The target is an MTH865-like family protein from Euryarchaeota.

Target sequence: MSVKEDIRTQIIRELKHAKFPIDTPEKLLGSFPDGGQTTCRSGDIVLTVQDASKIIKPNDFPFKSSQEVAKVIVDRAGL

Starting binder, a nanobody numbered sequentially along its chain: DVQLVESGGGLVQPGGSLRLSCAASESIADWKVAAWYRQGPGEQRELVAVIQDEGNPNYADSVKGRFTISRDNAKNMVYLLMSNLRPEDTAVYYCNRFLRAPWGQGTQVTVSS

Structure prediction before any mutation:
Amino acid sequence: MSVKEDIRTQIIRELKHAKFPIDTPEKLLGSFPDGGQTTCRSGDIVLTVQDASKIIKPNDFPFKSSQEVAKVIVDRAGL
Amino acid sequence: DVQLVESGGGLVQPGGSLRLSCAASESIADWKVAAWYRQGPGEQRELVAVIQDEGNPNYADSVKGRFTISRDNAKNMVYLLMSNLRPEDTAVYYCNRFLRAPWGQGTQVTVSS
Repeated sequence: MSVKEDIRTQIIRELKHAKFPIDTPEKLLGSFPDGGQTTCRSGDIVLTVQDASKIIKPNDFPFKSSQEVAKVIVDRAGL
Repeated sequence: DVQLVESGGGLVQPGGSLRLSCAASESIADWKVAAWYRQGPGEQRELVAVIQDEGNPNYADSVKGRFTISRDNAKNMVYLLMSNLRPEDTAVYYCNRFLRAPWGQGTQVTVSS
């Protein structure tokens, strides 16, 4: 499993109980179990949700699914 | 492996300014995100600023309004302009391709009251 797919899968899992659409940065952070401190790890990559939020753009909102959140983060981070 | 050389650090008084530079051994044109991190004594490395390939910067709340990140893809350089420095900004500063090994040696910034 690639680092990209591993991180994507973890983001989707951490958003299992999130309510969509997610239409603000504040709601995005609050949708993760540990908020911004929620952490995904694969190999040498340690990605917190707080750090991932810094590469999200206003035009990314609203997110309609956990798959959409994960795709944007993984692609934007260059994974 | 890419090599990263950070420079521009030093000892500065509170309220002072420094400009950090990061030279990469390869083209950074393919970097979707370029970043500066810092690590204080006994602390984890923390994200300070990011800039995307289209020039969309973002900052940690603790430095917003005081720091400016920029990149020059033609020169393979990433910069961090730090203004109004505070003692809590004391750390080793690293540039990076957003959480990617390898890391450079960093450049020490010391803000002495």

All structures and binding effects here are computed rather than measured, and they may be mistaken.

## Candidate 1: F98L/R100W

Both swaps fall in the binder's CDR3. F98 rests against the target's L47, I55 and A77, while R100 hydrogen-bonds to the backbone of target G78. According to the prediction, F98L/R100W makes the binder far worse at holding the target.

No reliable bound arrangement emerges, so the new contacts are unknown. A smaller side chain on the hydrophobic patch could be responsible, as could the loss of arginine. The starting design remains the current lead.

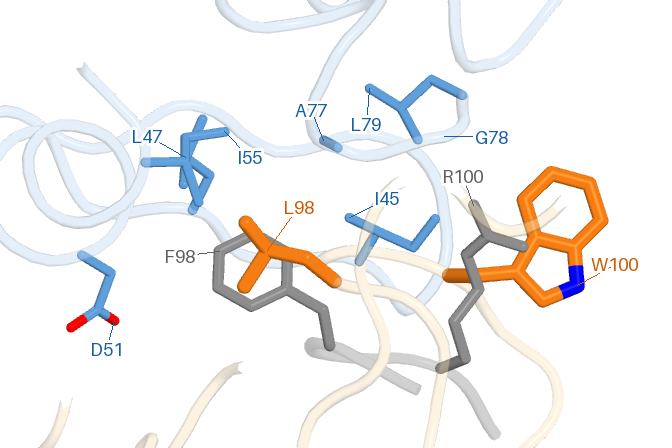
F98L/R100W beside target L47, I55, A77 and G78, with old side chains in gray, new ones in orange and target residues in blue. Only one of the repeated predictions is pictured each time, with dashes for its possible hydrogen bonds; the description keeps to bonds found in a majority of the models.

## Candidate 2: E54L/F98K

In the binder's CDR2, E54 forms a salt bridge with target K57, and F98 covers the patch just described. E54L/F98K is predicted to leave a much weaker binder.

Again the complex cannot be modelled with confidence. Leucine cannot pair with a charge, and lysine brings a charge to a nonpolar surface, so either swap could do harm. Neither is kept.

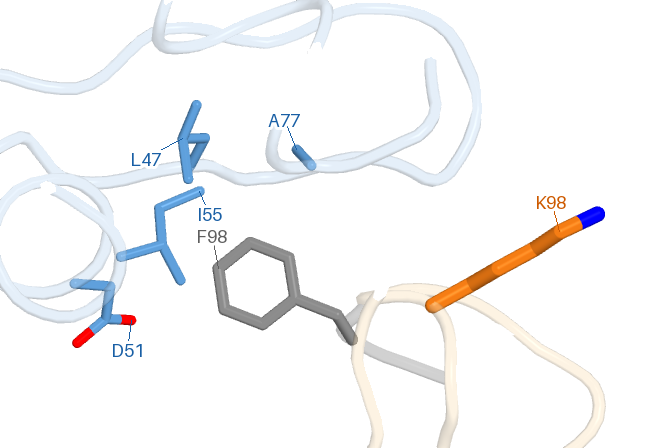
F98K near target L47, D51, I55 and A77, with the variant laid onto the earlier design's pose.

## Candidate 3: Q52L/N56Y

In CDR2, Q52 hydrogen-bonds to the backbone of target I55 and lies against K57 and R76, while N56 only grazes K57. With Q52L/N56Y, the binder is expected to bind much more strongly.

L52 gives up the hydrogen bond but packs against I55, K57 and R76, and Y56 lies on K57 and P58. Lysine and arginine have long hydrocarbon stems, so added nonpolar contact may explain the gain, though the two swaps cannot be credited separately. This becomes the current lead.

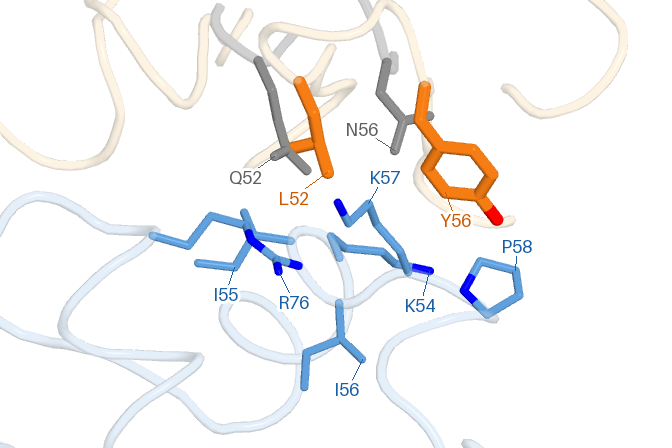
Q52L/N56Y among target I55, K57, P58 and R76.

## Candidate 4: Y56E

The binder's Y56 lies across target K57 and P58. The prediction is that Y56E makes the binder worse at holding the target.

E56 finds no lasting partner. Binder D53 gains a salt bridge to K57, but L52 leaves target R76, and binder Y59 loses its backbone hydrogen bond to target K54. The cost may lie in this wider shift of CDR2 as well as in the missing ring. The current lead stands.

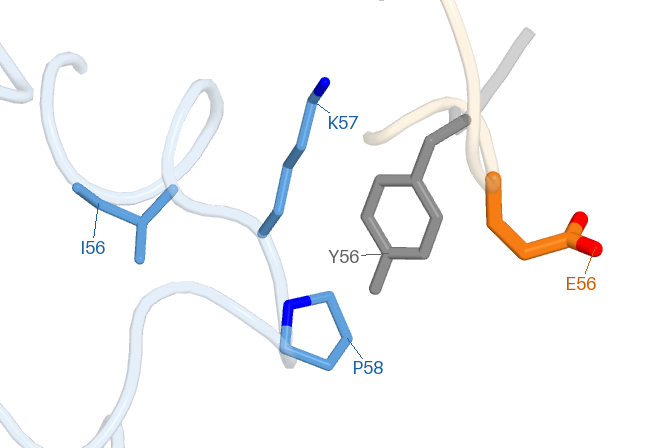
Y56E next to target I56, K57 and P58.

## Candidate 5: V33I/Y56R

V33, in the binder's CDR1, touches target I55 and R76, and Y56 touches K57 and P58. V33I/Y56R leaves a weaker binder in the model.

I33 keeps valine's partners, while R56 retains only P58, perhaps because target K57 shares its charge. Binder D53 pairs with K57 and L99 reaches target I45, but the L52 contact with R76 and the Y59 hydrogen bond disappear again. The pair is dropped.

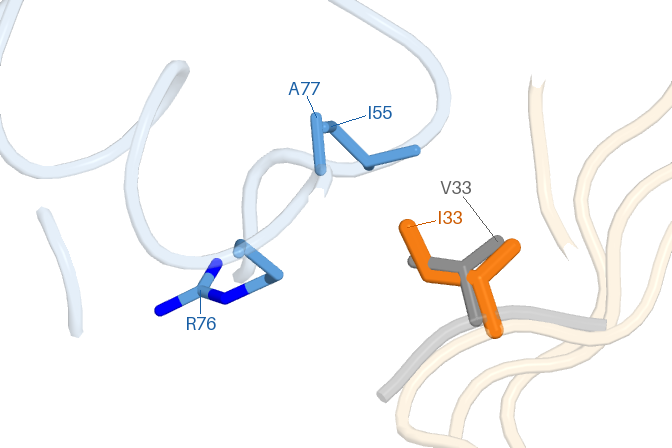
V33I beside target I55, R76 and A77.

## Candidate 6: K32Q/Y56W

K32, also in CDR1, leans on target R76, while Y56 covers K57 and P58. Edited by K32Q/Y56W, the binder is predicted to bind less strongly.

Q32 keeps R76 and adds a hydrogen bond to the backbone of target D75. W56 touches only P58, and the Y59 hydrogen bond is lost once more. The larger ring may fit poorly here, although either swap could be at fault. The current lead is unchanged.

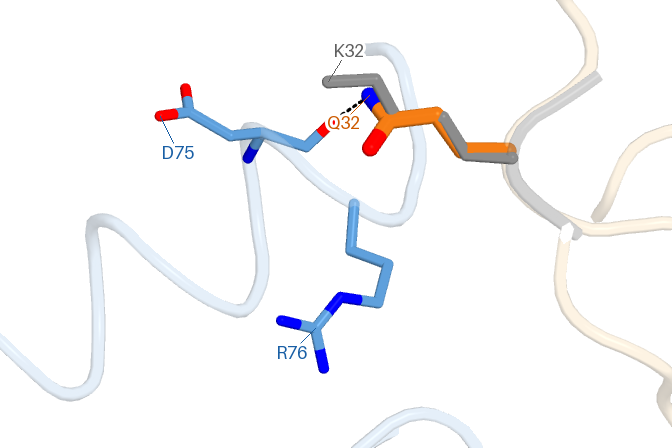
K32Q near target D75 and R76.

## Candidate 7: V33D/N58L

The binder's V33 sits on target I55 and R76. N58, in CDR2, lies against target K54 and hydrogen-bonds to its backbone. According to the prediction, V33D/N58L makes the binder far worse at holding the target.

There is no trustworthy pose to inspect. Plausibly both swaps are mismatches, since aspartate puts a charge beside I55 and leucine cannot make asparagine's hydrogen bond. Both are discarded.

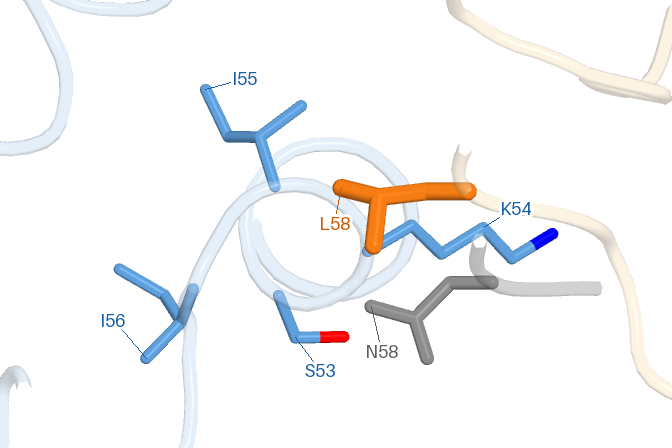
N58L alongside target S53, K54, I55 and I56.

## Candidate 8: E54D/L99G

The binder's E54 packs against target K57 and pairs with its charge, and L99 in CDR3 touches target L47. E54D/L99G leaves a stronger binder, as computed.

The shorter D54 keeps the salt bridge, while G99 makes no stable contact. Elsewhere, binder D61 gains a salt bridge to target K54 and K32 reaches target G78, although V33 leaves R76. The benefit may come from the binder settling differently, but the contacts do not show which swap drives it. This is now the current lead.

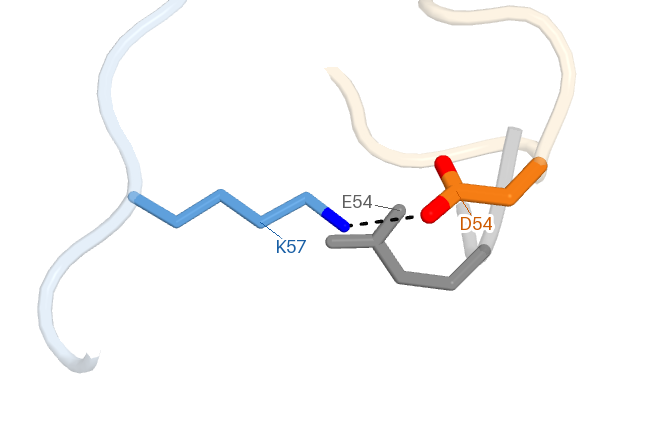
E54D with target K57.

## Candidate 9: L52S/Y59D

In CDR2, L52 packs against target I55, K57 and R76, and Y59 uses its backbone to hydrogen-bond to target K54. After L52S/Y59D, the binder should bind less strongly, by prediction.

D59 preserves that hydrogen bond, which needs no particular side chain. S52 hardly reaches K57, and binder V50 loses contact with I55. Lost nonpolar packing is the likelier cause, though it is not tested alone. The current lead stays.

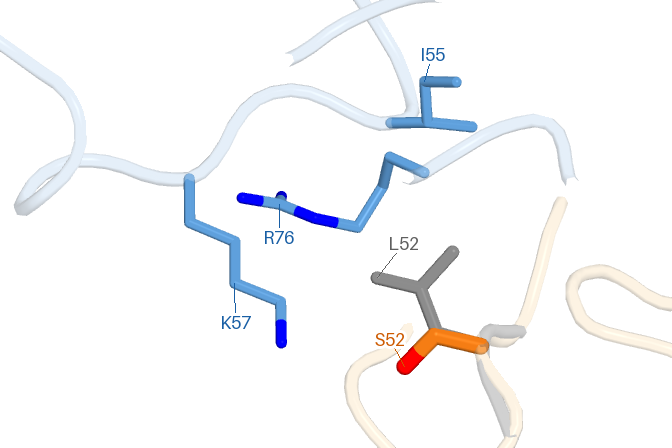
L52S facing target I55, K57 and R76.

## Candidate 10: D54N/F98Y

The binder's D54 pairs with target K57, and F98 covers L47, I55 and A77. The model suggests that D54N/F98Y makes the binder worse at holding the target.

Y98 keeps the ring's contacts and adds a hydrogen bond to the backbone of target D51, while the neutral N54 merely brushes K57. The lost salt bridge may outweigh the new bond, or the hydroxyl may carry its own cost. Neither swap is retained.

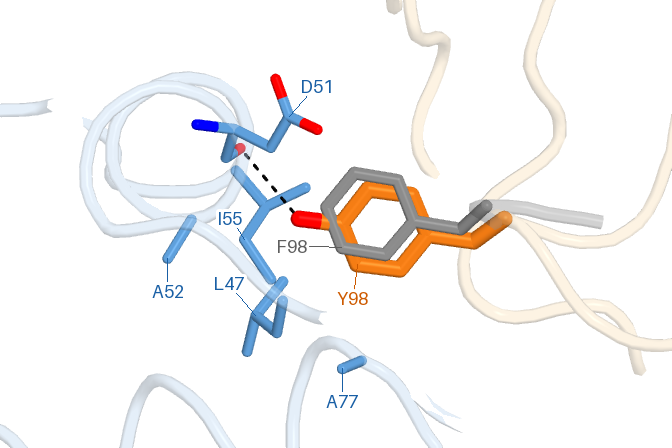
F98Y against target L47, D51, A52, I55 and A77.

## Candidate 11: A101R

A101, in the binder's CDR3, has no consistent contact with the target. A101R is predicted to leave a stronger binder.

R101 packs against target D44, forms a salt bridge with it and hydrogen-bonds to the backbone of G43. Backbone-to-backbone hydrogen bonds also appear, from R101 to D44 and from binder G99 to target V46, while Y56 slips off P58. The charge pair probably helps hold CDR3 along the target's strand at I45 to L47. A101R joins the current lead.

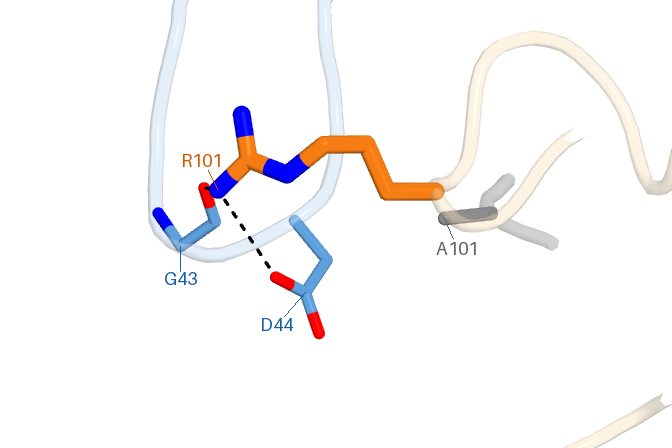
A101R beside target G43 and D44.

## Candidate 12: F98W

The binder's F98 now contacts target L47, D51, I55 and A77. Carrying F98W, the binder is expected to bind less strongly.

W98 keeps those partners and adds A52, and binder K32 and Y56 also gain contacts. However, G99 and R101 lose their hydrogen bonds to the target backbone at V46, G43 and D44. The bulkier ring seems to push CDR3 off the strand, so touching more residues need not mean a better fit. F98 stays.

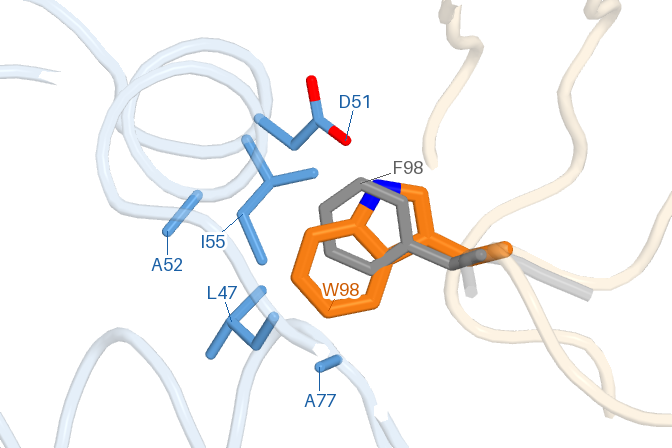
F98W among target L47, D51, A52, I55 and A77.

## Candidate 13: L52R/F98L

The binder's L52 rests on target I55 and R76, and F98 on L47, D51, I55 and A77. According to the prediction, L52R/F98L makes the binder far worse at holding the target.

R52 places a positive charge close to target K57 and R76, and both it and binder V50 lose I55. L98 no longer reaches D51. Repulsion and thinner packing probably combine, and the current lead is kept.

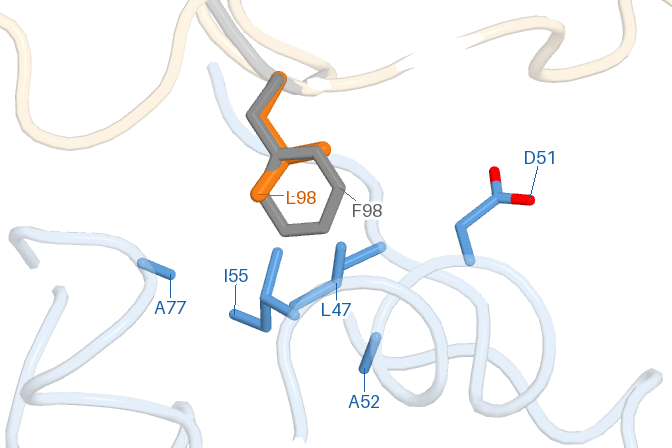
F98L near target L47, D51, A52, I55 and A77.

## Candidate 14: Y56S/G99A

The binder's Y56 now touches only target K57, and G99 is bonded backbone to backbone with target V46. Y56S/G99A leaves an about equally good binder in the prediction.

S56 scarcely meets K57. A99 keeps the backbone bond and adds contact with target L47, while binder R100 loses its hydrogen bond to G78. Small gains and losses may cancel, and the current lead carries on unchanged.

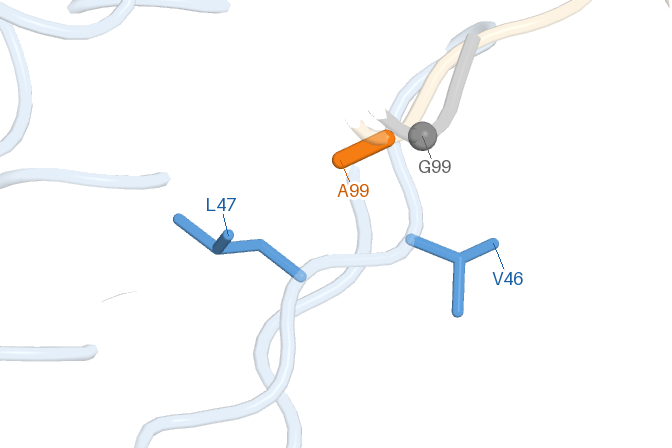
G99A next to target V46 and L47.

## Candidate 15: Y56D

Here the only residue replaced is the binder's Y56, which lies against target K57. With Y56D, the binder is predicted to bind about as strongly as before.

D56 trades packing for a salt bridge to K57, and binder V50 loses I55. The earlier Y56E formed no such bridge and replaced a tyrosine that also covered P58, which may explain the different result. With no clear gain, Y56 is retained.

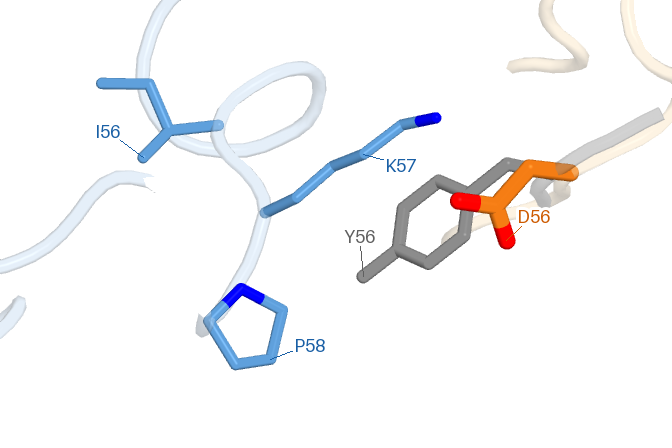
Y56D beside target I56, K57 and P58.

## Candidate 16: R100G

The binder's R100 lies on target I45 and hydrogen-bonds to the backbone of A77 and G78. R100G is predicted to make the binder worse at holding the target.

G100 has no steady partner. Binder G99 loses its bond to V46, K32 leaves G78 and L52 leaves I55, while L52 and Y56 pick up K57 and P58 respectively. Arginine probably anchors CDR3, and the flexible glycine lets it drift. The swap is not kept.

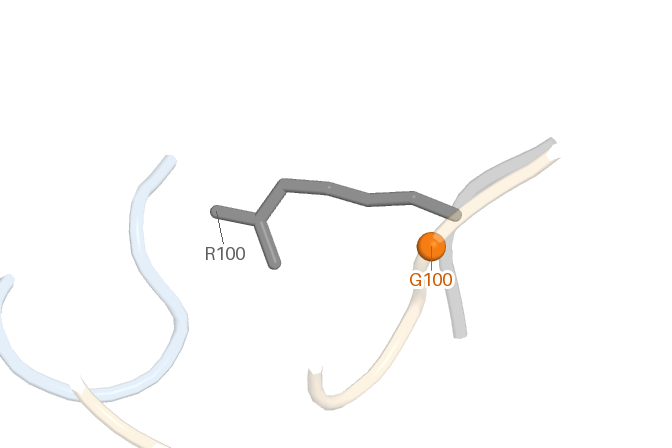
R100G with the old binder laid onto the new pose, where no target residue is close enough to be drawn.

## What the predictions favor

The best design overall is candidate 11, which carries Q52L/E54D/N56Y/L99G/A101R. It has a confidently modelled interface and is predicted to bind far better than the starting design.

Final sequence: DVQLVESGGGLVQPGGSLRLSCAASESIADWKVAAWYRQGPGEQRELVAVILDDGYPNYADSVKGRFTISRDNAKNMVYLLMSNLRPEDTAVYYCNRFGRRPWGQGTQVTVSS

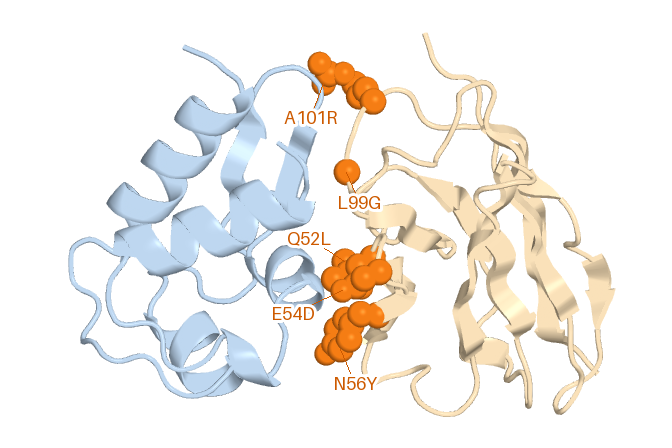
The whole final complex, with the target in pale blue, the binder in pale orange and side chains that differ from the start as orange spheres.

The predictions favor nonpolar cover for the target's L47, I55 and A77, supplied by the binder's V33, V50, L52 and F98. Phenylalanine looks best at 98: tryptophan loses ground on its own, and leucine, lysine and tyrosine appear only in losing pairs.

Around this patch, they favor complementary charges, with binder D54 facing target K57, D61 facing K54 and R101 facing D44. They also favor hydrogen bonds to the target's backbone, from binder N58 to K54, from R100 to A77 and G78, and from the CDR3 main chain to D44 and V46. Glycine or alanine seems acceptable at binder position 99, and in the final design position 56 accepts aspartate as readily as tyrosine.

The changes to avoid appear to be charges on the hydrophobic patch, positive side chains near target K57 and R76, removing the acid at binder position 54 or the arginine at 100, and bulk that displaces CDR3 from the target's strand.